The target is an SRPBCC family protein from an Actinomycetes bacterium.

Target sequence: MTEPGSTREARTHIEASPETVYAMVSDLPRMGEWSPENRGGEWLDGATGPAVGAKFKGHNKRKGGWSTKVTVTAAEPGKELAFETGKGETRWRYRFEPSGGGVDVVESFEIVKVPGAIARSLTKVATGVPWEGREDDMQAGMEETLRRLKSAAEAGG

Starting binder: LNEYFNEAEEDAKNIPFENYSLEVLKEGFEVFKRKMLREARKFGKSEEERRLYRELLERVERKFMKEIRKKEAEQ

Here is the predicted structure of the unmutated complex.
């Protein structure tokens, strides 16, 4: 059973500069190129890119469709990108650690608030996965995202 | 009412309805409703208790139907 504060992470090594990979990931409208779930989206309220406080509306599709509004909480080129959903229910983070001429990328999430019974039913229908399996599902999603990101970055981004 | 029902009413107040597609809202509510009815049969041992569970579900359903109708009008 998922509890508040639960965290998961995935990591990969990419033969590209930390700055290059950060630029790819932080361009959130492009997330659909590597995420199995997010299809991209748009910056809100006049924002044009990743800056602390910038808001972005992501559009997701699995079994059903849903949107997620996120607020950027860290945007340090080549080092860290972080954002949180809605009222801080889930926090997402990418860390970029220089390594051997390339970069080690660590993607993680923290579940800060566990959804209630109705929200769990909605999530199940939207994702096709019961809430009890959603953390594993998101783990697999992060691993796929990093795999696709690695392939894209190493092919010239 | 038990924890499940109390959680449901508070949860309904905080659902970000705008974030879900119409199809997810409709199907997701039906999934929730079926679960609520099953739980009400398990815990509604008296007529008074069954009435209270029914009334709770009706309030939650009215909120959901209002938001679904609003979203339908926007499409």
């Amino acid at each position: 059973m998922t509890e508040p504060g639960s965290t998961r992470e995935a990591r990969t090594h990419i033969e590209a500069s930390p700055e290059t990979v950060y630029a790819m990931v932080s361009d959130l409208p492009r997330m659909g190129e590597w995420s199995p779930e997010n299809r991209g989206g748009e910056w809100l309220d006049g924002a044009t890119g990743p800056a602390v406080g910038a808001k972005f509306k992501g559009h997701n599709k699995r079994k059903g469709g849903w949107s997620t509004k996120v607020t950027v909480t860290a945007a340090e080129p080549g080092k860290e990108l972080a954002f949180e959903t809605g009222k801080g229910e889930t926090r997402w983070r990418y860390r970029f650690e220089p390594s051997g001429g390339g970069v080690d990328v660590v993607e993680s999430f923290e579940i800060v608030k566990v959804p209630g019974a109705i929200a769990r039913s909605l999530t199940k229908v939207a994702t096709g996965v019961p809430w009890e399996g959603r953390e594993d599902d998101m783990q697999a999603g992060m691993e796929e995202t990093l795999r696709r990101l690695k392939s894209a970055a190493e092919a010239g981004g | 009412l038990n924890e499940y029902f109390n959680e449901a009413e508070e949860d309904a107040k905080n659902i970000p309805f705008e974030n879900y597609s119409l199809e997810v809202l409709k199907e997701g509510f039906e999934v929730f409703k079926r679960k609520m009815l099953r739980e009400a049969r398990k815990f509604g041992k008296s007529e008074e208790e069954r009435r209270l569970y029914r009334e709770l579900l009706e309030r939650v359903e009215r909120k959901f139907m209002k938001e679904i109708r609003k979203k339908e009008a926007e499409q």

Every structure, gain, loss and tie described here was computed, not measured.

The first trial made N19S/E27K in the binder. Loop residue Asn19 had packed against target Ser67 and shared a backbone hydrogen bond with it, while Glu27, in helix 2, touched target Val125 and formed a salt bridge with Lys63. Should both mutations be made, the prediction ran, recognition would continue essentially unaltered. Only the backbone bond and Val125 contact survived, suggesting the bridge was dispensable. The starting design remained the current lead.

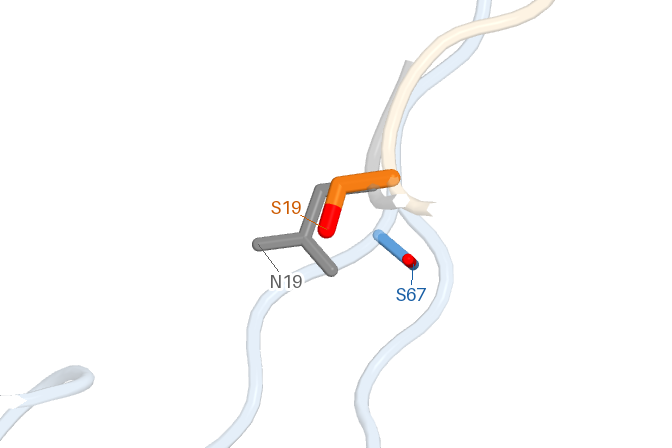
N19S beside target Ser67, with the old side chain gray, the new one orange and the target's residues blue. Only one of the repeated predictions is pictured each time, with dashes for its possible hydrogen bonds; the text counts only contacts that most of the models share.

Next came V24F/F64W. Val24 had nestled among target Gly64, Leu122, Val125 and Ala126, and Phe64, in the binder's third helix, lay against target Ile118 and Leu122. The variant was predicted to bind far less avidly than the current lead. No reliable bound arrangement emerged; perhaps one of the larger rings could not fit.

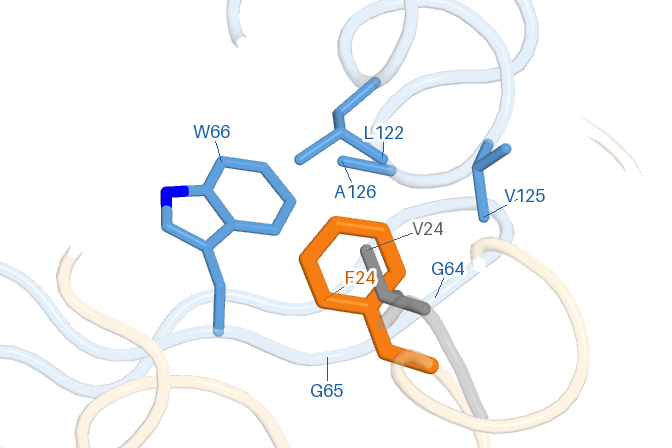
V24F amid target Gly64, Leu122, Val125 and Ala126.

D11Q/S21G/L25D replaced Asp11, which hydrogen-bonded to the target backbone at Ala117 and Ile118; Ser21, which bonded to target Gly65; and Leu25, which touched target Leu122. With the current lead as the baseline, predicted affinity fell sharply. The binder could not be placed with confidence, leaving no contacts to explain why.

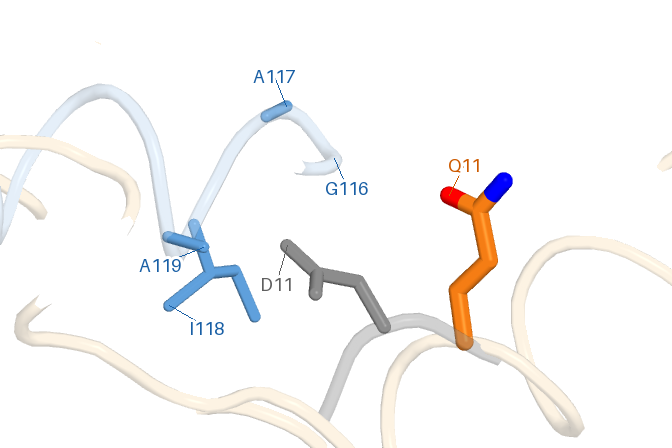
D11Q overlaid on the earlier pose, near target Gly116 through Ala119.

Y4F/S21N changed Tyr4, resting on target Ala117 from helix 1, and Ser21, the partner of target Gly65. With these in place, recognition was expected to improve, and the variant became the current lead. Phe4 kept its contact, Asn21 only grazed Gly65, and binder Tyr20 and Val60 reached target Ala126 and Ile118, respectively. Shedding a hydroxyl may suit the nonpolar alanine, though neither mutation was isolated here.

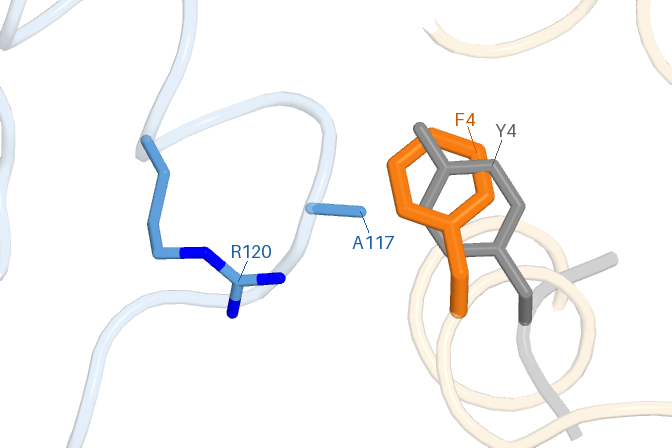
Y4F near target Ala117 and Arg120.

D11V/F32D/V60Y altered three residues touching target Ile118, including Asp11, now bonded to the target backbone from Ala117 to Ala119. This variant was expected to bind much less avidly than the current lead. Val11 made no lasting contact, Asp32 traded packing for a hydrogen bond to target Ser121, and Tyr60 stayed on Ile118. Losing both backbone bonds and nonpolar cover probably hurt.

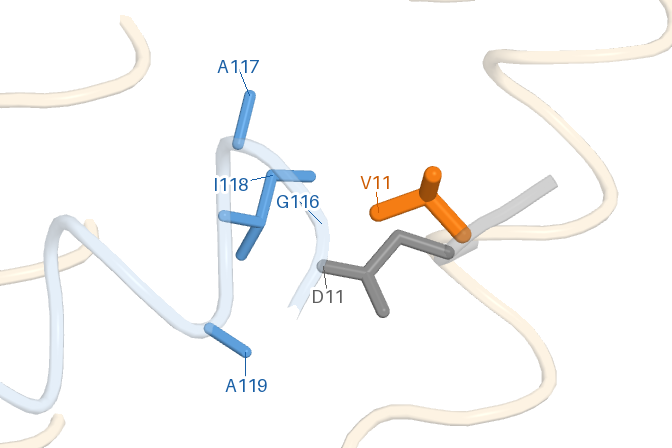
D11V beside target Gly116 through Ala119.

In A8F/Y20L/G28Y, Ala8 and Gly28 had only brushed the target helix, while Tyr20 lay against target Trp66, Leu122 and Ala126. Relative to the current lead, computed affinity dropped steeply. Both new rings found the target helix, but Leu20 kept only Leu122, and binder Phe4, Glu7 and Ile15 lost contacts. The added bulk may have pushed the partners out of alignment.

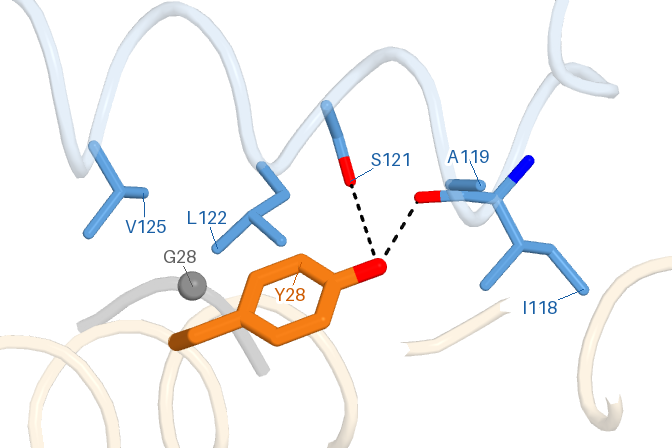
G28Y among target Ile118, Ser121, Leu122 and Val125.

I15F enlarged a binder loop residue that was touching only target Ile118. Should it be made, recognition was predicted to improve, so it joined the current lead. Phe15 spanned target Ile118, Ala119 and Leu122, and binder Phe17 also reached Ile118. Fuller coverage of this greasy patch was the likely benefit.

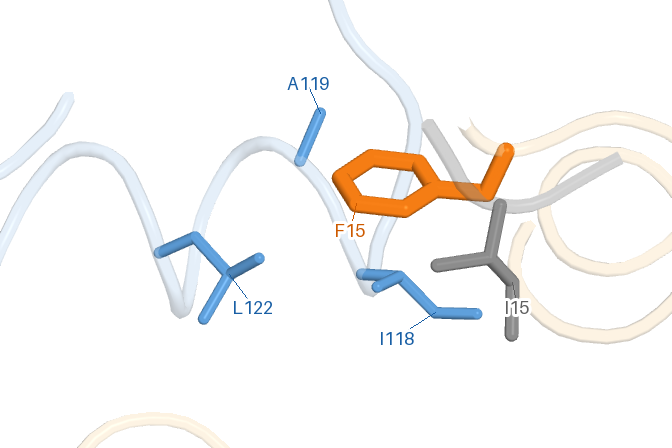
I15F against target Ile118, Ala119 and Leu122.

F17L/G28F changed Phe17, on target Ile118, and Gly28, which skimmed target Ser121, Leu122 and Val125. The modelled variant bound far less avidly than the current lead. Phe28 settled against the target helix, but Leu17 let go, and binder Val31, Phe32 and Phe64 lost contacts. Crowding at position 28 was plausible, although removing the Phe17 ring could also have mattered.

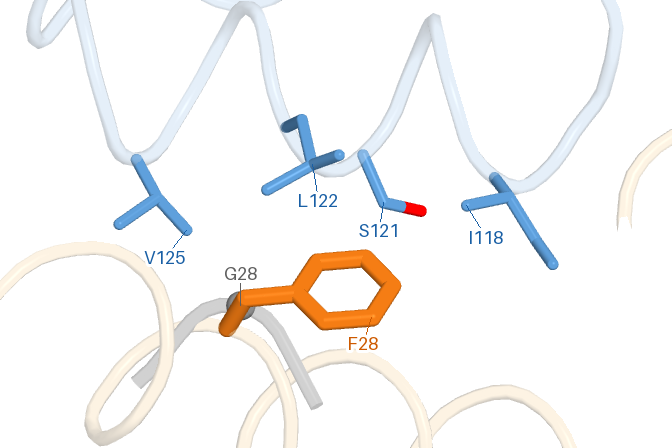
G28F facing target Ile118, Ser121, Leu122 and Val125.

N21S restored serine where Asn21 now shared a backbone bond with target Gly65. Against the current lead, predicted affinity stayed near baseline, and the mutation was not kept. Serine added a side-chain bond to Gly65, apparently worth little, perhaps because water competes for such bonds.

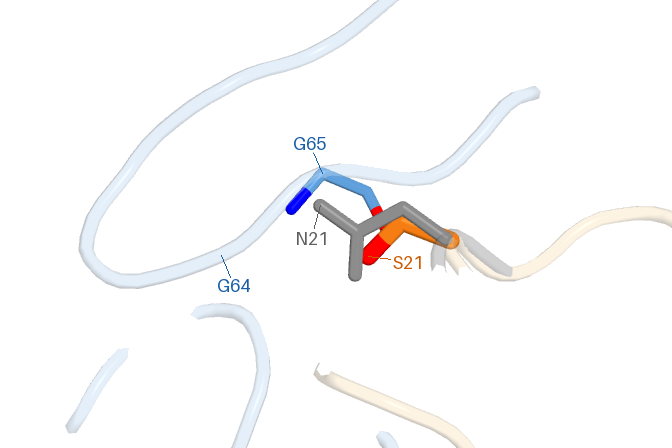
N21S beside target Gly64 and Gly65.

E7V replaced a helix 1 glutamate that formed a salt bridge with target Arg120. With valine there, recognition was expected to deteriorate severely. Val7 found no stable partner, and binder Asp11 lost its bonds to target Ala117 and Ala119. Beyond removing a charge, valine, a poorer helix former, may have unsettled this part of the interface.

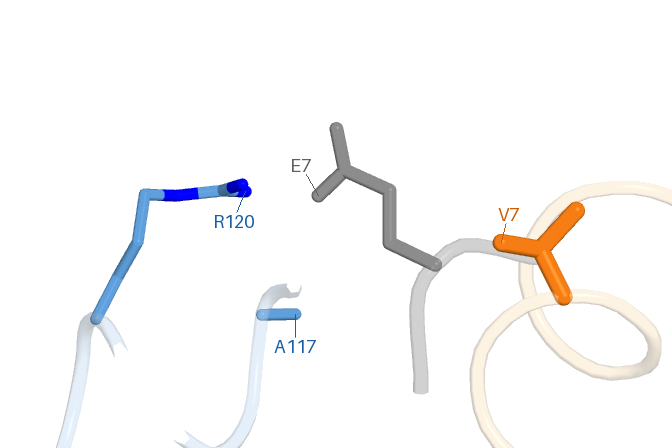
E7V near target Ala117 and Arg120.

E27R/G28S revisited Glu27, which contacted target Lys63 and Val125, and Gly28, just within reach of the target helix. The variant was predicted to bind about as well as the current lead, which stood. Arg27 kept only Val125, while Ser28 touched target Leu122 and Val125 and hydrogen-bonded to Ser121. Serine seemed small enough to fit.

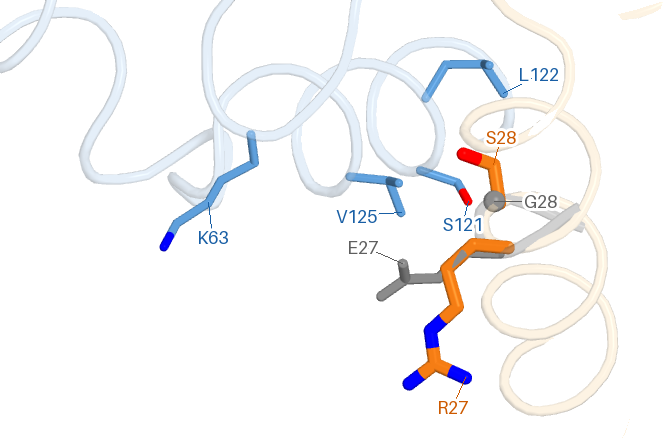
G28S and E27R with target Lys63, Ser121, Leu122 and Val125.

D11E/N21S/E61K involved Asp11, bonded to the start of the target helix; Asn21, on target Gly65; and Glu61, which had no regular target partner. With the current lead as the baseline, the trio raised predicted affinity and was carried forward. Glu11 kept the backbone bonds, Ser21 added its side-chain bond, Lys61 stayed clear, and binder Val24 reached target Leu122. A carboxylate suits the exposed backbone NH groups where a helix begins, but aspartate has one too, so the source of the gain was unclear.

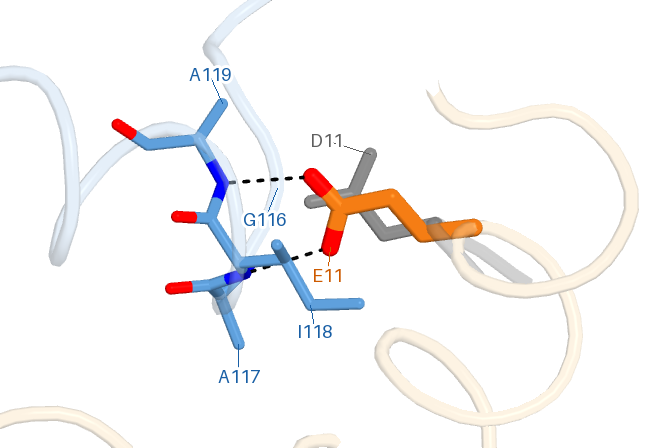
D11E beside target Gly116 through Ala119.

E27M swapped out Glu27, by now touching only target Val125. Should methionine be used, predicted recognition would hardly change, so the current lead stayed. Met27 made the same contact, suggesting that any long side chain might serve.

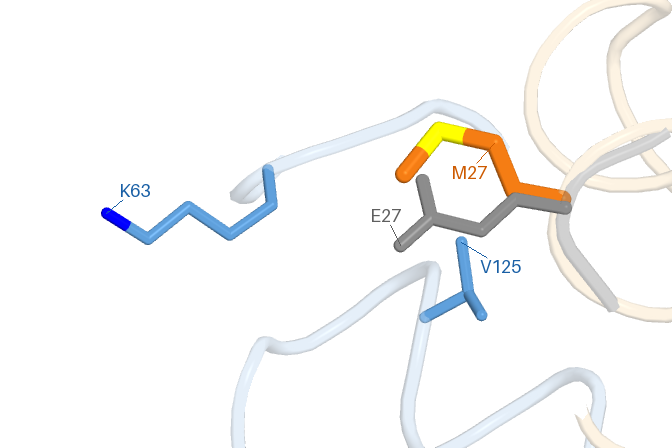
E27M near target Lys63 and Val125.

E11D/F15I reverted Glu11, bonded to the target backbone, and Phe15, spread over target Ile118, Ala119 and Leu122. The variant was expected to bind about as avidly as the current lead and was not adopted. Both restored residues held those same contacts. Here isoleucine covered the whole patch, hinting that coverage mattered more than an aromatic ring.

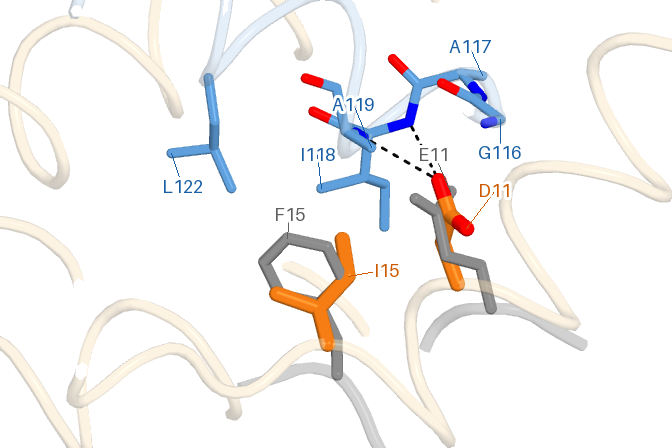
E11D and F15I with target Gly116 through Ala119 and Leu122.

E7S/G28T changed Glu7, paired with target Arg120, and Gly28, which lightly met the target helix. Compared with the current lead, the pair lowered computed affinity. Thr28 pressed against target Ser121 and Leu122, Ser7 disengaged, and binder Ser21 lost its bonds to target Gly65. Either the missing glutamate or the branched threonine could have been responsible.

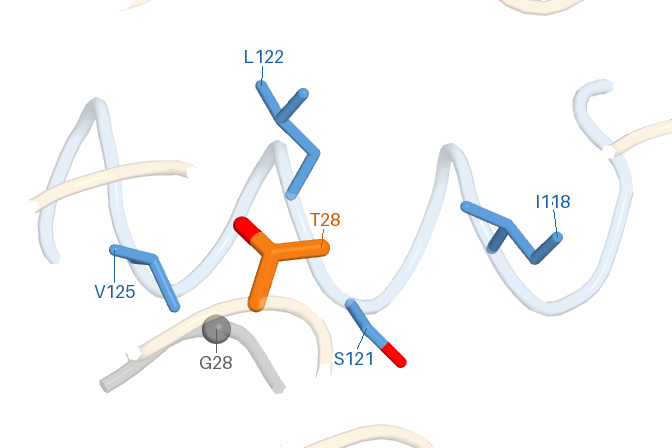
G28T facing target Ile118, Ser121, Leu122 and Val125.

F64W alone enlarged the binder ring lying on target Ile118 and Leu122. With this mutation, recognition was predicted to continue much as before, leaving the current lead in place. Trp64 kept both contacts. That tolerance pointed to V24F as the likelier problem in the second trial, although the surrounding sequence had since changed.

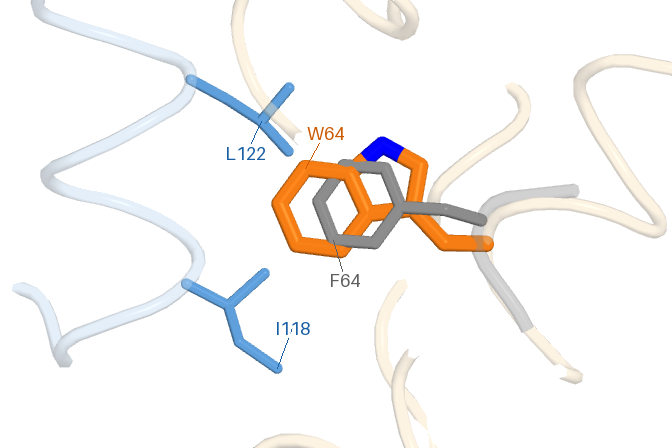
F64W against target Ile118 and Leu122.

V24D put a charge where Val24 met target Gly64, Leu122, Val125 and Ala126. The variant was computed to bind less avidly than the current lead. Asp24 bonded to the backbone of target Gly65 but left Leu122, and binder Ser21 lost its side-chain bond to Gly65. The exchange probably could not repay burying a carboxylate in a nonpolar niche.

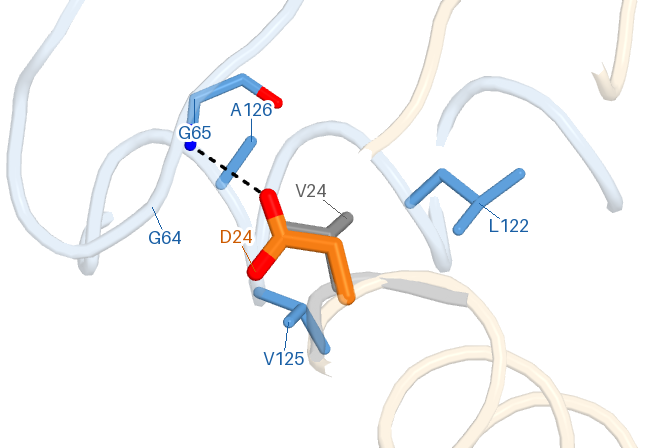
V24D among target Gly64, Gly65, Leu122, Val125 and Ala126.

F32Y added a hydroxyl to the helix 2 ring covering target Ala117 and Ile118. Modelled affinity held at about the level of the current lead, which was retained. Tyr32 preserved the packing, which was presumably what counted. Binder Glu7 lost its bridge to target Arg120, suggesting that the bridge alone did not explain the earlier results at position 7.

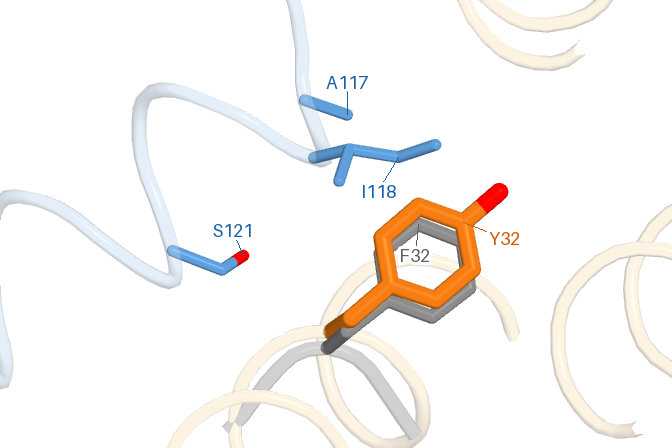
F32Y near target Ala117, Ile118 and Ser121.

E11K/F17R/F64Y altered three residues around target Ile118, including the backbone-bonding Glu11. Should all three be made, recognition was predicted to deteriorate greatly. Lys11 touched only target Gly116, Arg17 shifted to target Lys87, and Tyr64 kept its packing. Lysine cannot accept those backbone hydrogen bonds, a likely contributor alongside the loss of Phe17.

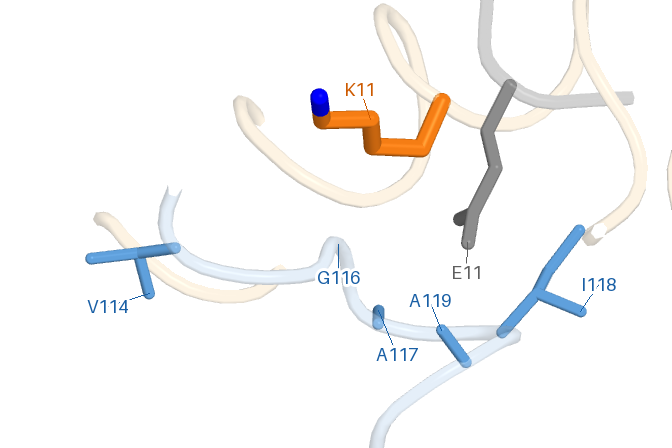
E11K near target Val114 and Gly116 through Ala119.

The best design overall came from the twelfth trial. It carried Y4F/D11E/I15F/E61K, with position 21 back at serine, and was predicted to bind far better than the start, through a confidently modelled interface.

Final binder: LNEFFNEAEEEAKNFPFENYSLEVLKEGFEVFKRKMLREARKFGKSEEERRLYRELLERVKRKFMKEIRKKEAEQ

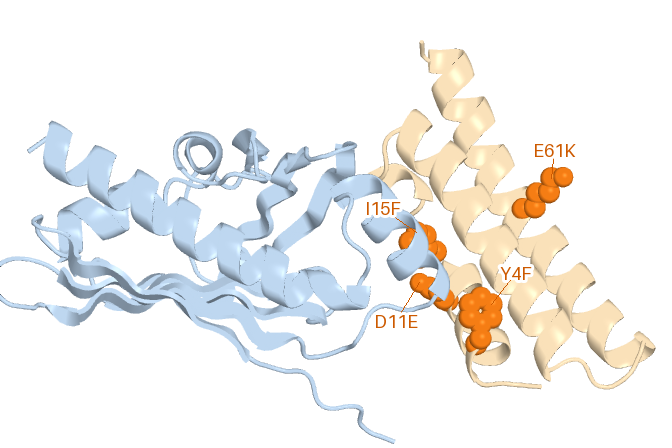
The final complex, with the target pale blue, the binder pale orange and side chains that differ from the start as orange spheres.

For this target, the predictions favor nonpolar cover over its helix, especially Ile118 and Leu122. Binder Phe15, Phe17, Tyr20, Val24, Phe32, Val60 and Phe64 supplied it, with Phe4 on target Ala117. They also favor aspartate or glutamate at binder position 11 to cap that helix, glutamate at 7, and a loop whose backbone at 19 and 21 pairs with target Ser67 and Gly65.

Binder position 27 appears permissive, 32 accepted tyrosine and 64 accepted tryptophan. Position 24 seems to need a compact hydrophobic side chain, and 28 glycine or serine. The predictions argue against aspartate at 24 and valine at 7 and, on the weaker evidence of combined mutations, against bulk at 24 or 28, removing the acid at 11, or charging the nonpolar positions around the target helix.